The target is a DUF4168 domain-containing protein from Flavobacteriales bacterium, a member of a family named for a domain of unknown function.

Target sequence: MRKSILTLSFVFVALALTAQDSQVAVRDTPQMTAKAAERTAVVHKTVTLTDAQTAEVNEAYLQVERYHQAIEQRFEGQPAEVKEADMPAQYANMDDHVEKRLATILTPDQLAKWQEANK

The site lay mostly on helices. One stretch, from K3 to T18, was largely greasy, with L6, F10, V11, A14 and L17. Another, from E59 to R101, mixed nonpolar residues (Y67, A70, I71, M94) with polar ones (Q63, Q90, N93, H97) and a strong set of positive charges (R66, R74, K100, R101). Loop residues S22, V24 and R27 completed it. The binder was a 66-residue minibinder that met this surface with two helices.

Starting binder, the first parent: SEREEIEEMLDETFLDAWWFFQQLIRELQEEGGDDEEAAEAIAEIEEMMLTMMDLYLMLRRRLQRQ

Folding the sequences together gives this model.
Amino acid sequence: MRKSILTLSFVFVALALTAQDSQVAVRDTPQMTAKAAERTAVVHKTVTLTDAQTAEVNEAYLQVERYHQAIEQRFEGQPAEVKEADMPAQYANMDDHVEKRLATILTPDQLAKWQEANK
Amino acid sequence: SEREEIEEMLDETFLDAWWFFQQLIRELQEEGGDDEEAAEAIAEIEEMMLTMMDLYLMLRRRLQRQ
Repeated sequence: MRKSILTLSFVFVALALTAQDSQVAVRDTPQMTAKAAERTAVVHKTVTLTDAQTAEVNEAYLQVERYHQAIEQRFEGQPAEVKEADMPAQYANMDDHVEKRLATILTPDQLAKWQEANK
Repeated sequence: SEREEIEEMLDETFLDAWWFFQQLIRELQEEGGDDEEAAEAIAEIEEMMLTMMDLYLMLRRRLQRQ
């Protein structure tokens, strides 16, 4: 318990000391934005989103892209065996998680259509 | 298995936290806009999220060693 707090504090201080390296934050790229928009369009075509729902679904898929970028940065210097063993689970976990987010955005009828289309 | 249940709980807990902090960032951007204090808070939250990810990945790897 106390060691976890010390670990977080130590890492936080180390990150603050390296802040001038300019690699602290995840940044959206045009490719990430395009991918999120593409995935949003598929949902819209399947269930017909309102404008408000479209914005929320697009934000959810953009968060998926940000997660992917952060994960890829964490595995960038690791052996191929580690990446092949661990990265697929991270992508699958986020894909499962984003479905839960869609379930909070879609109506029950829309969600049923979406789930049927993805069988 | 108990290990698979713990892994699922860890994964879900971390991803819920990741989503929550992303929503906080969104609210700070909407409320603060170009405010320098909002930008500083967002940067601190982002650093914490990356620290949490490092810890999460370390814990997950240890669970999978067996």

In that parent, L15, W18 and W19 on helix 1 and M53 and L57 on helix 2 supplied nonpolar contact, while D11, E12, D16, D54 and Y56 supplied polar contact. All structures and binding outcomes below came from a structure prediction model; nothing was measured in an assay.

M53R + L61 replacement (R61L), within the binding region of the binder, was predicted to disfavor binding to the target strongly, so the parent stayed. M53, on helix 2, had rested against the target's Y67, A70, I71 and R74; R61 had made only faint contact with Q78. The model could not place the variant dependably, so no new contacts can be read. Arginine probably suited position 53 poorly, since it put a positive charge where nonpolar contact had been, near the target's own R74. The pair was not separated.

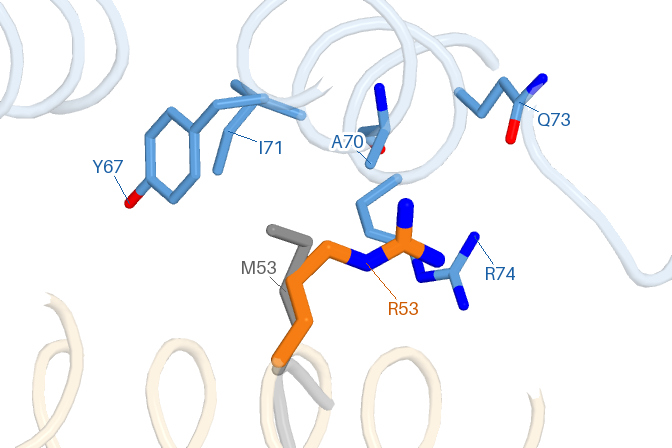
M53R, with the old side chain gray, the new one orange and target residues Y67, A70, I71 and R74 among those in blue. In every panel, a dashed line is a polar contact in that particular model; some don't hold up in repeat predictions, and the text doesn't count them.

The L15S + Y56H variant was a drop: it was predicted to bind the target far worse, and the parent was kept. L15, on helix 1, had touched the target's Y67, N93, M94 and H97. Y56, on helix 2, had lain on Q90 and hydrogen-bonded to it. Again the model gave no reliable placement. Serine offers far less nonpolar surface than leucine, a likely part of the loss, but the share belonging to Y56H is unknown.

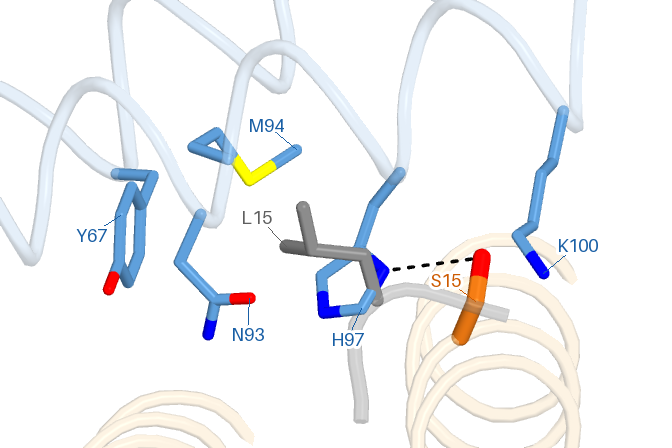
L15S, with target residues Y67, N93, M94, H97 and K100.

Consider L15M + D54R. Relative to the parent, the predicted affinity of this binder for the target was greatly lowered, and neither substitution was carried forward. L15 had the same four neighbors as before, and D54, on helix 2, had formed a salt bridge with the target's R74. With no trustworthy pose for the variant, the inference rests on the old contacts: arginine at 54 would exchange an attraction to R74 for a repulsion. Whether methionine at 15 also did harm could not be told here.

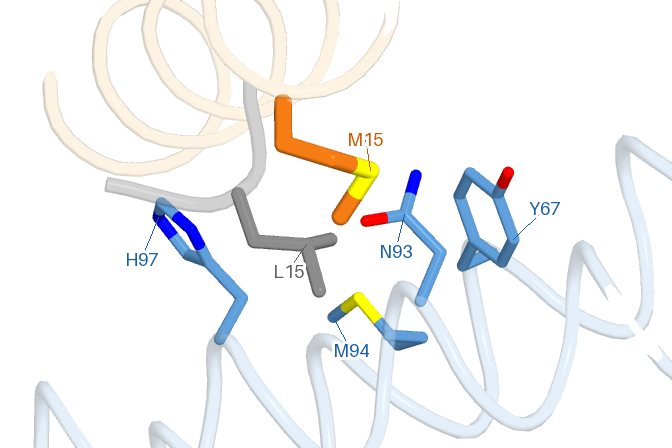
L15M, with target residues Y67, N93, M94 and H97.

It was L59I whose consequences came next: predicted binding held, about level with the parent, which remained in place. L59, on helix 2, had no lasting contact with the target, and neither did I59. Leucine and isoleucine are also close in size and greasiness, so a small effect is unsurprising.

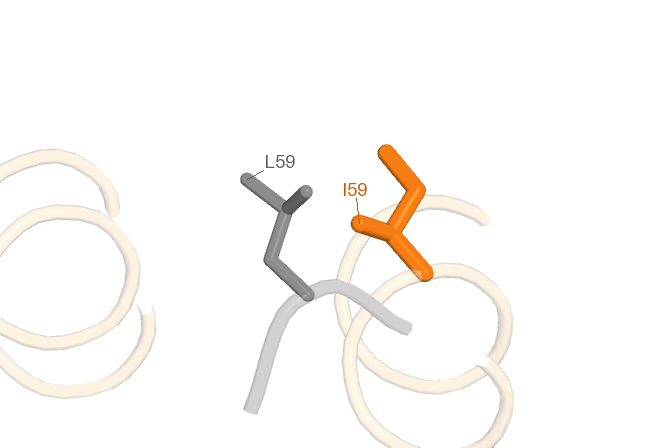
L59I, with no target residue close enough to be drawn.

E47Q + L50E, both on helix 2, was predicted to have a neutral influence on binding to the target, and the parent did not change. E47 had made no steady contact; Q47 only brushed T18 and Q23. L50 had rested on V24 and R74. E50 kept V24 and added a salt bridge with R74, along with a hydrogen bond to R74 from its own backbone. The binder's W19 also gained a hydrogen bond to H97, and M52 reached A14. An acid opposite R74 makes sense by charge, yet these gains brought no predicted advantage, and the contacts do not say why.

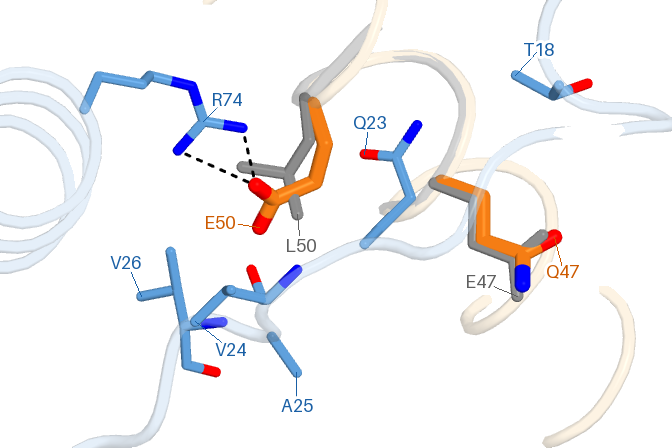
E47Q and L50E, with target residues including T18, Q23, V24 and R74.

The L15S + Q22N variant was a drop, predicted to bind the target worse than the parent, which was retained. This time the pose was readable. S15 touched only H97, having lost Y67, N93 and M94. N22, on helix 1, still met Q63 but no longer hydrogen-bonded to R66. Elsewhere, D11 lost its hydrogen bond to N93 and D16 its salt bridge with R101, while R26 came near the like-charged R101. M52 gained contact with A14. The shrunken contact at 15 is a plausible cause, though Q22N may have contributed.

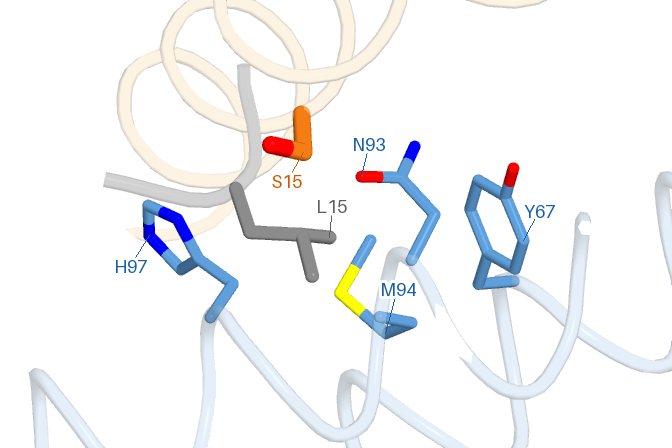
L15S, with target residues Y67, N93, M94 and H97.

Consider Q22L. Relative to the parent, the predicted affinity of this binder for the target was greatly lowered, and Q22 was kept. Here one substitution stood alone. L22 still lay against the target's Q63, but the hydrogen bond to R66 was gone. New nonpolar contacts from M48 to T18 and M52 to A14 did not make up for the change. Leucine cannot hydrogen-bond through its side chain, which probably made it a poor partner for this polar part of the site.

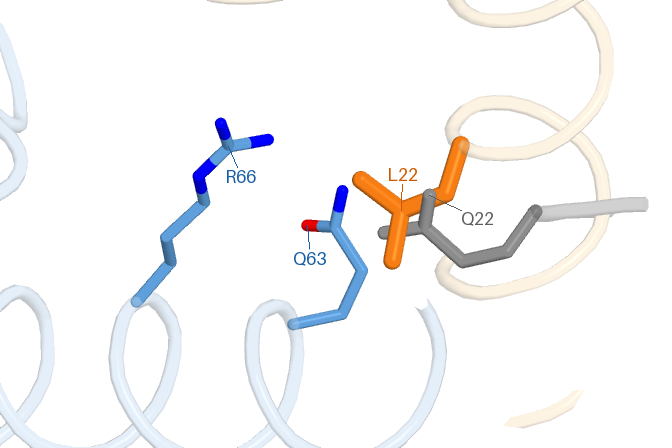
Q22L, with target residues Q63 and R66.

It was Y56Q whose consequences were examined next: predicted binding worsened, and Y56 stayed in the parent. The tyrosine had both covered Q90 and hydrogen-bonded to it; Q56 only grazed that residue. L57 gained contact with F75, without rescuing the variant. Glutamine is polar but lacks the aromatic ring, so polarity alone was probably not enough at this position.

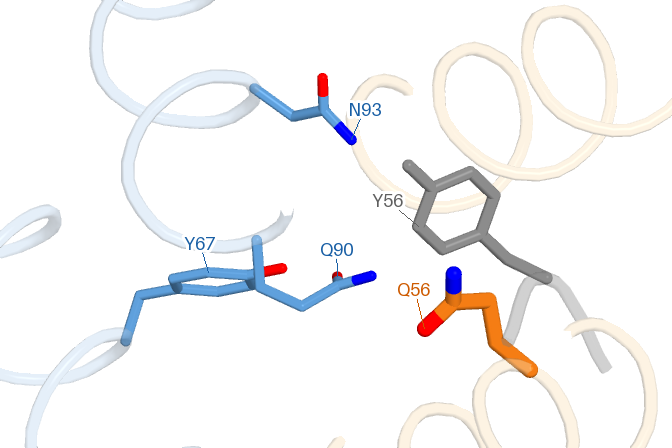
Y56Q, with target residues Y67, Q90 and N93.

F20D, on helix 1, was predicted to favor binding to the target and became the new parent. Neither F20 nor D20 had a steady target contact, so no direct contact accounts for the gain. The changes appeared elsewhere: D16 touched H97, R26 formed a salt bridge with the target's E56, and M52 met A14. One possibility is that an acid was simply a better fit than a large greasy ring at a position without a target partner.

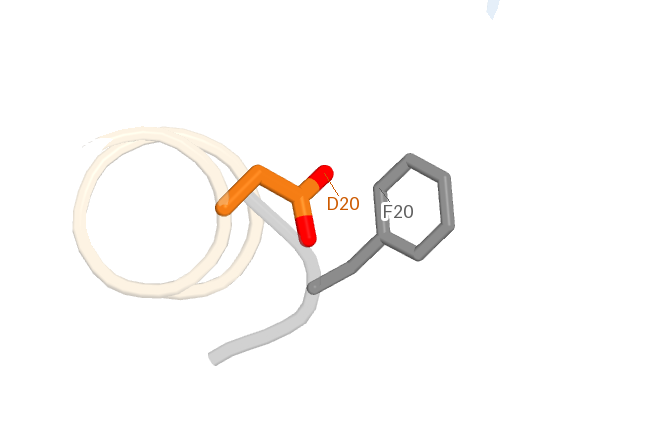
F20D, with no target residue close enough to be drawn.

The Q22S + L50D variant was a keeper: it was predicted to bind the target better than the F20D parent, and both substitutions were carried forward. Q22 had been resting on Q63; S22 hydrogen-bonded to it. L50 had been resting on R74; D50 formed a salt bridge with R74, hydrogen-bonded to it through its backbone, touched V24 and hydrogen-bonded to the target's S22. D20 now formed a salt bridge with R101, and W18 reached R66. There were costs: D16 lost a hydrogen bond to H97, R26 lost its bridge to E56 and came near R66, and L57 lost I71. The acid facing R74 is a reasonable explanation, but the two substitutions were never tested apart.

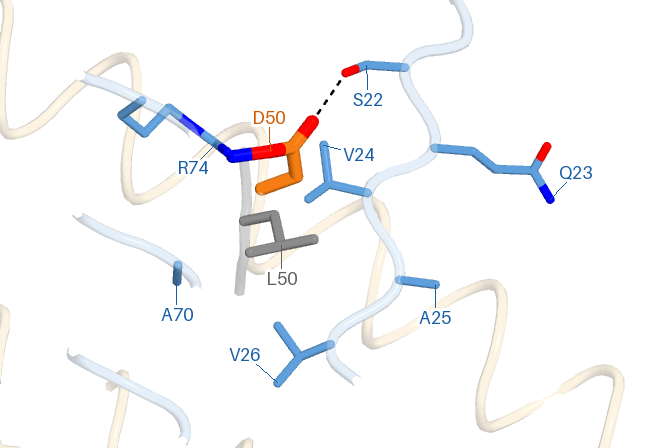
L50D, with target residues including S22, V24, A70 and R74.

Consider Q23S. Relative to this newer parent, the predicted affinity of the binder for the target was neither raised nor lowered, and Q23 was retained. Q23, on helix 1, had only skimmed the target's E59 and Q63, whereas S23 hydrogen-bonded to Q63. Meanwhile D50 lost its backbone hydrogen bond to R74. The gain and the loss may have offset each other.

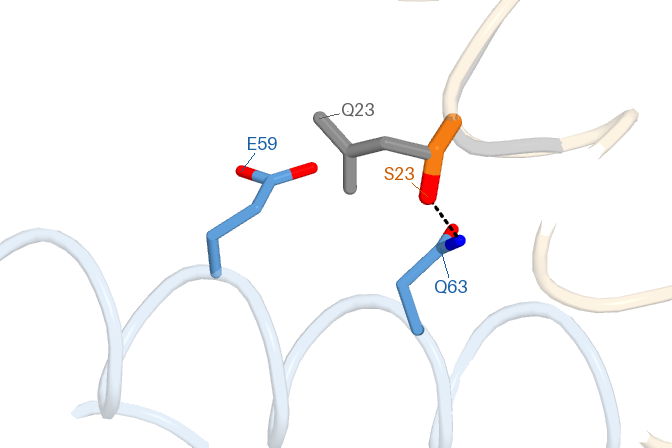
Q23S, with target residues E59 and Q63.

It was M48I + M58A whose consequences were followed next: predicted binding worsened, and the parent stood. M48, on helix 2, had sat against A14 and L15, and I48 held no steady contact. M58 had none before or after. W18 also lost R66, while L57 regained I71. The lost nonpolar contact at 48 is the likelier reason, though M58A was not tested alone.

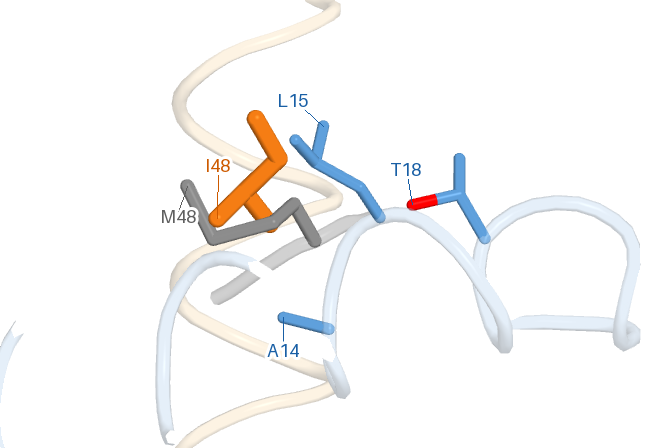
M48I, with target residues A14, L15 and T18.

L15E + R60K was predicted to disfavor binding to the target strongly, and the parent was unchanged. E15 kept N93 and M94 but lost Y67 and H97. K60 grazed Q90, where R60 had lightly met A89, Q90 and N93. D11 lost N93 entirely, and E12 lost its salt bridge with K100. New contacts from D16 to H97, W18 to A70 and the backbone of S22 to Q63 did not compensate. A charged side chain probably suits the partly nonpolar pocket around L15 badly, although R60K came along with it.

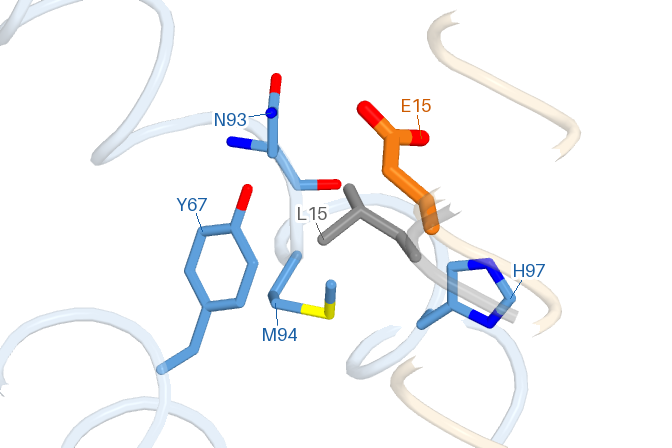
L15E, with target residues Y67, N93, M94 and H97.

The L57D variant was a drop, predicted to bind the target far worse, so L57 was kept. L57, on helix 2, had rested on R74. D57 made no steady contact with the target, so its charge found no partner there. D11 lost its contact with N93, M53 lost Y67, and Y56 lost its hydrogen bond to Q90. As a lone substitution, this ties the predicted loss to position 57, probably through the missing nonpolar side chain.

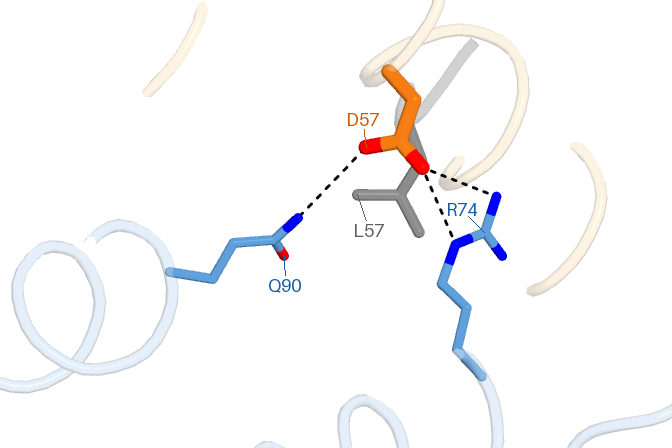
L57D, with target residues R74 and Q90.

Consider Y56V. Relative to the parent, the predicted affinity of this binder for the target was greatly lowered, and Y56 remained. V56 touched F10 instead of Q90, so both the hydrogen bond and the contact with Q90 disappeared. L55 gained L17, but D11 lost N93. Valine has neither a ring nor a polar group, which probably explains why it could not stand in for tyrosine.

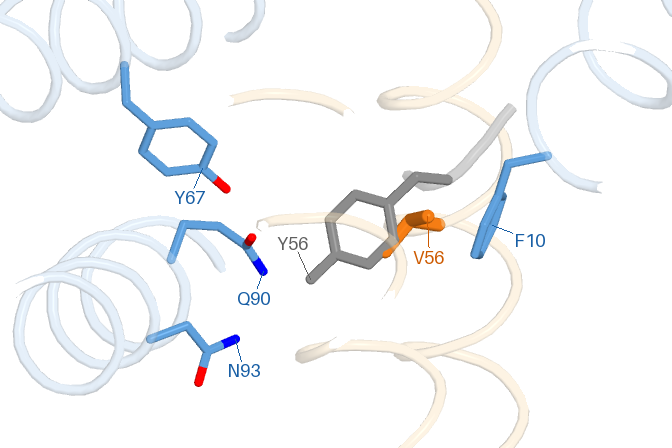
Y56V, with target residues F10, Y67, Q90 and N93.

It was T51M + L57S whose consequences were reported next: predicted binding worsened greatly, and neither substitution was adopted. T51, on helix 2, had rested on L17, but M51 held no steady contact. S57 made only slight contact with R74, where L57 had sat firmly. Loss of nonpolar surface at 57 is a likely contributor, but T51M may also have mattered.

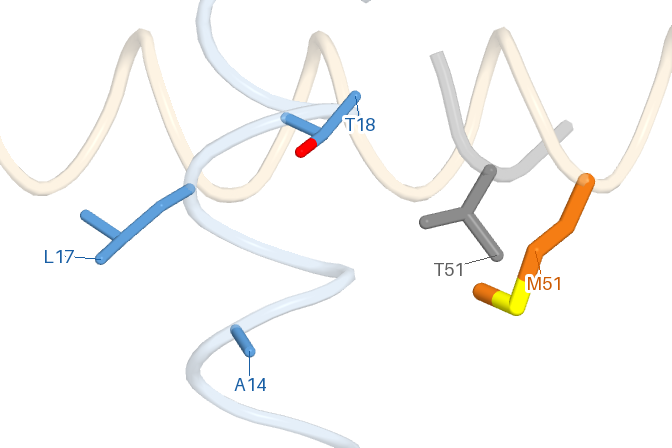
T51M, with target residues A14, L17 and T18.

L15M + D20N, both on helix 1, was predicted to disfavor binding to the target strongly, and the parent was kept. M15 touched the same four residues as L15. N20 exchanged the salt bridge with R101 for a hydrogen bond, D16 lost its own salt bridge with R101, and D11 lost its hydrogen bond to N93. Neutral asparagine cannot supply the charge of aspartate, so weaker pairing with R101 is a reasonable inference. The contacts alone cannot clear M15.

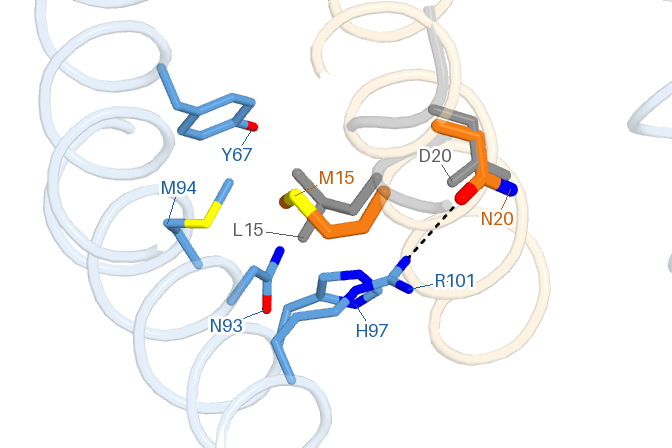
L15M and D20N, with target residues Y67, N93, M94, H97 and R101.

The best design overall was therefore the parent carrying F20D, Q22S and L50D, predicted to bind far better than the starting binder.

Final binder: SEREEIEEMLDETFLDAWWDFSQLIRELQEEGGDDEEAAEAIAEIEEMMDTMMDLYLMLRRRLQRQ

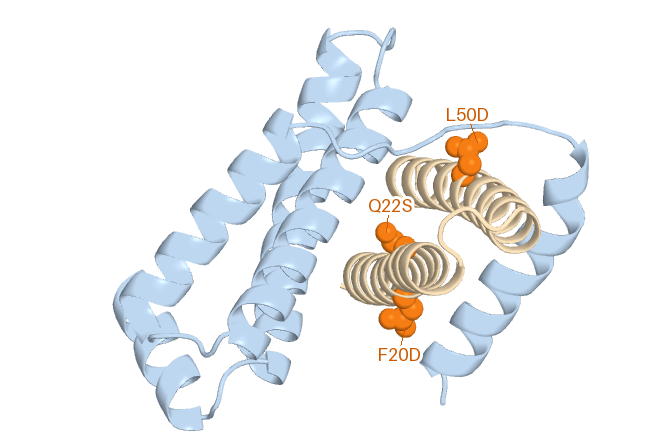
The whole final complex, with the target pale blue, the binder pale orange and the side chains that differ from the start shown as orange spheres.

What does this target want from a binder? The predictions favor a nonpolar core flanked by acids. Leucine at 15 faces Y67, N93, M94 and H97; serine, methionine and glutamate all accompanied losses there, though always beside a second substitution. Leucine at 57 is better supported, because aspartate failed alone. Methionines at 48 and 53 appear useful, with evidence only from pairs. Position 56 favors tyrosine, whose ring and hydrogen bond both meet Q90; glutamine and valine each failed alone.

Around the target's arginines, the predictions favor acids: D50 and D54 toward R74, D16 and D20 toward R101. The support is tentative, since F20D helped before any contact with R101 appeared, and glutamate at 50, paired with E47Q, brought no gain. Position 22 favors a small polar residue such as serine, at least alongside D50, and disfavors leucine. Positions 23 and 59 tolerated the changes tried. Above all, the predictions advise against adding positive charge near R74, or placing polar side chains where leucine makes the contact.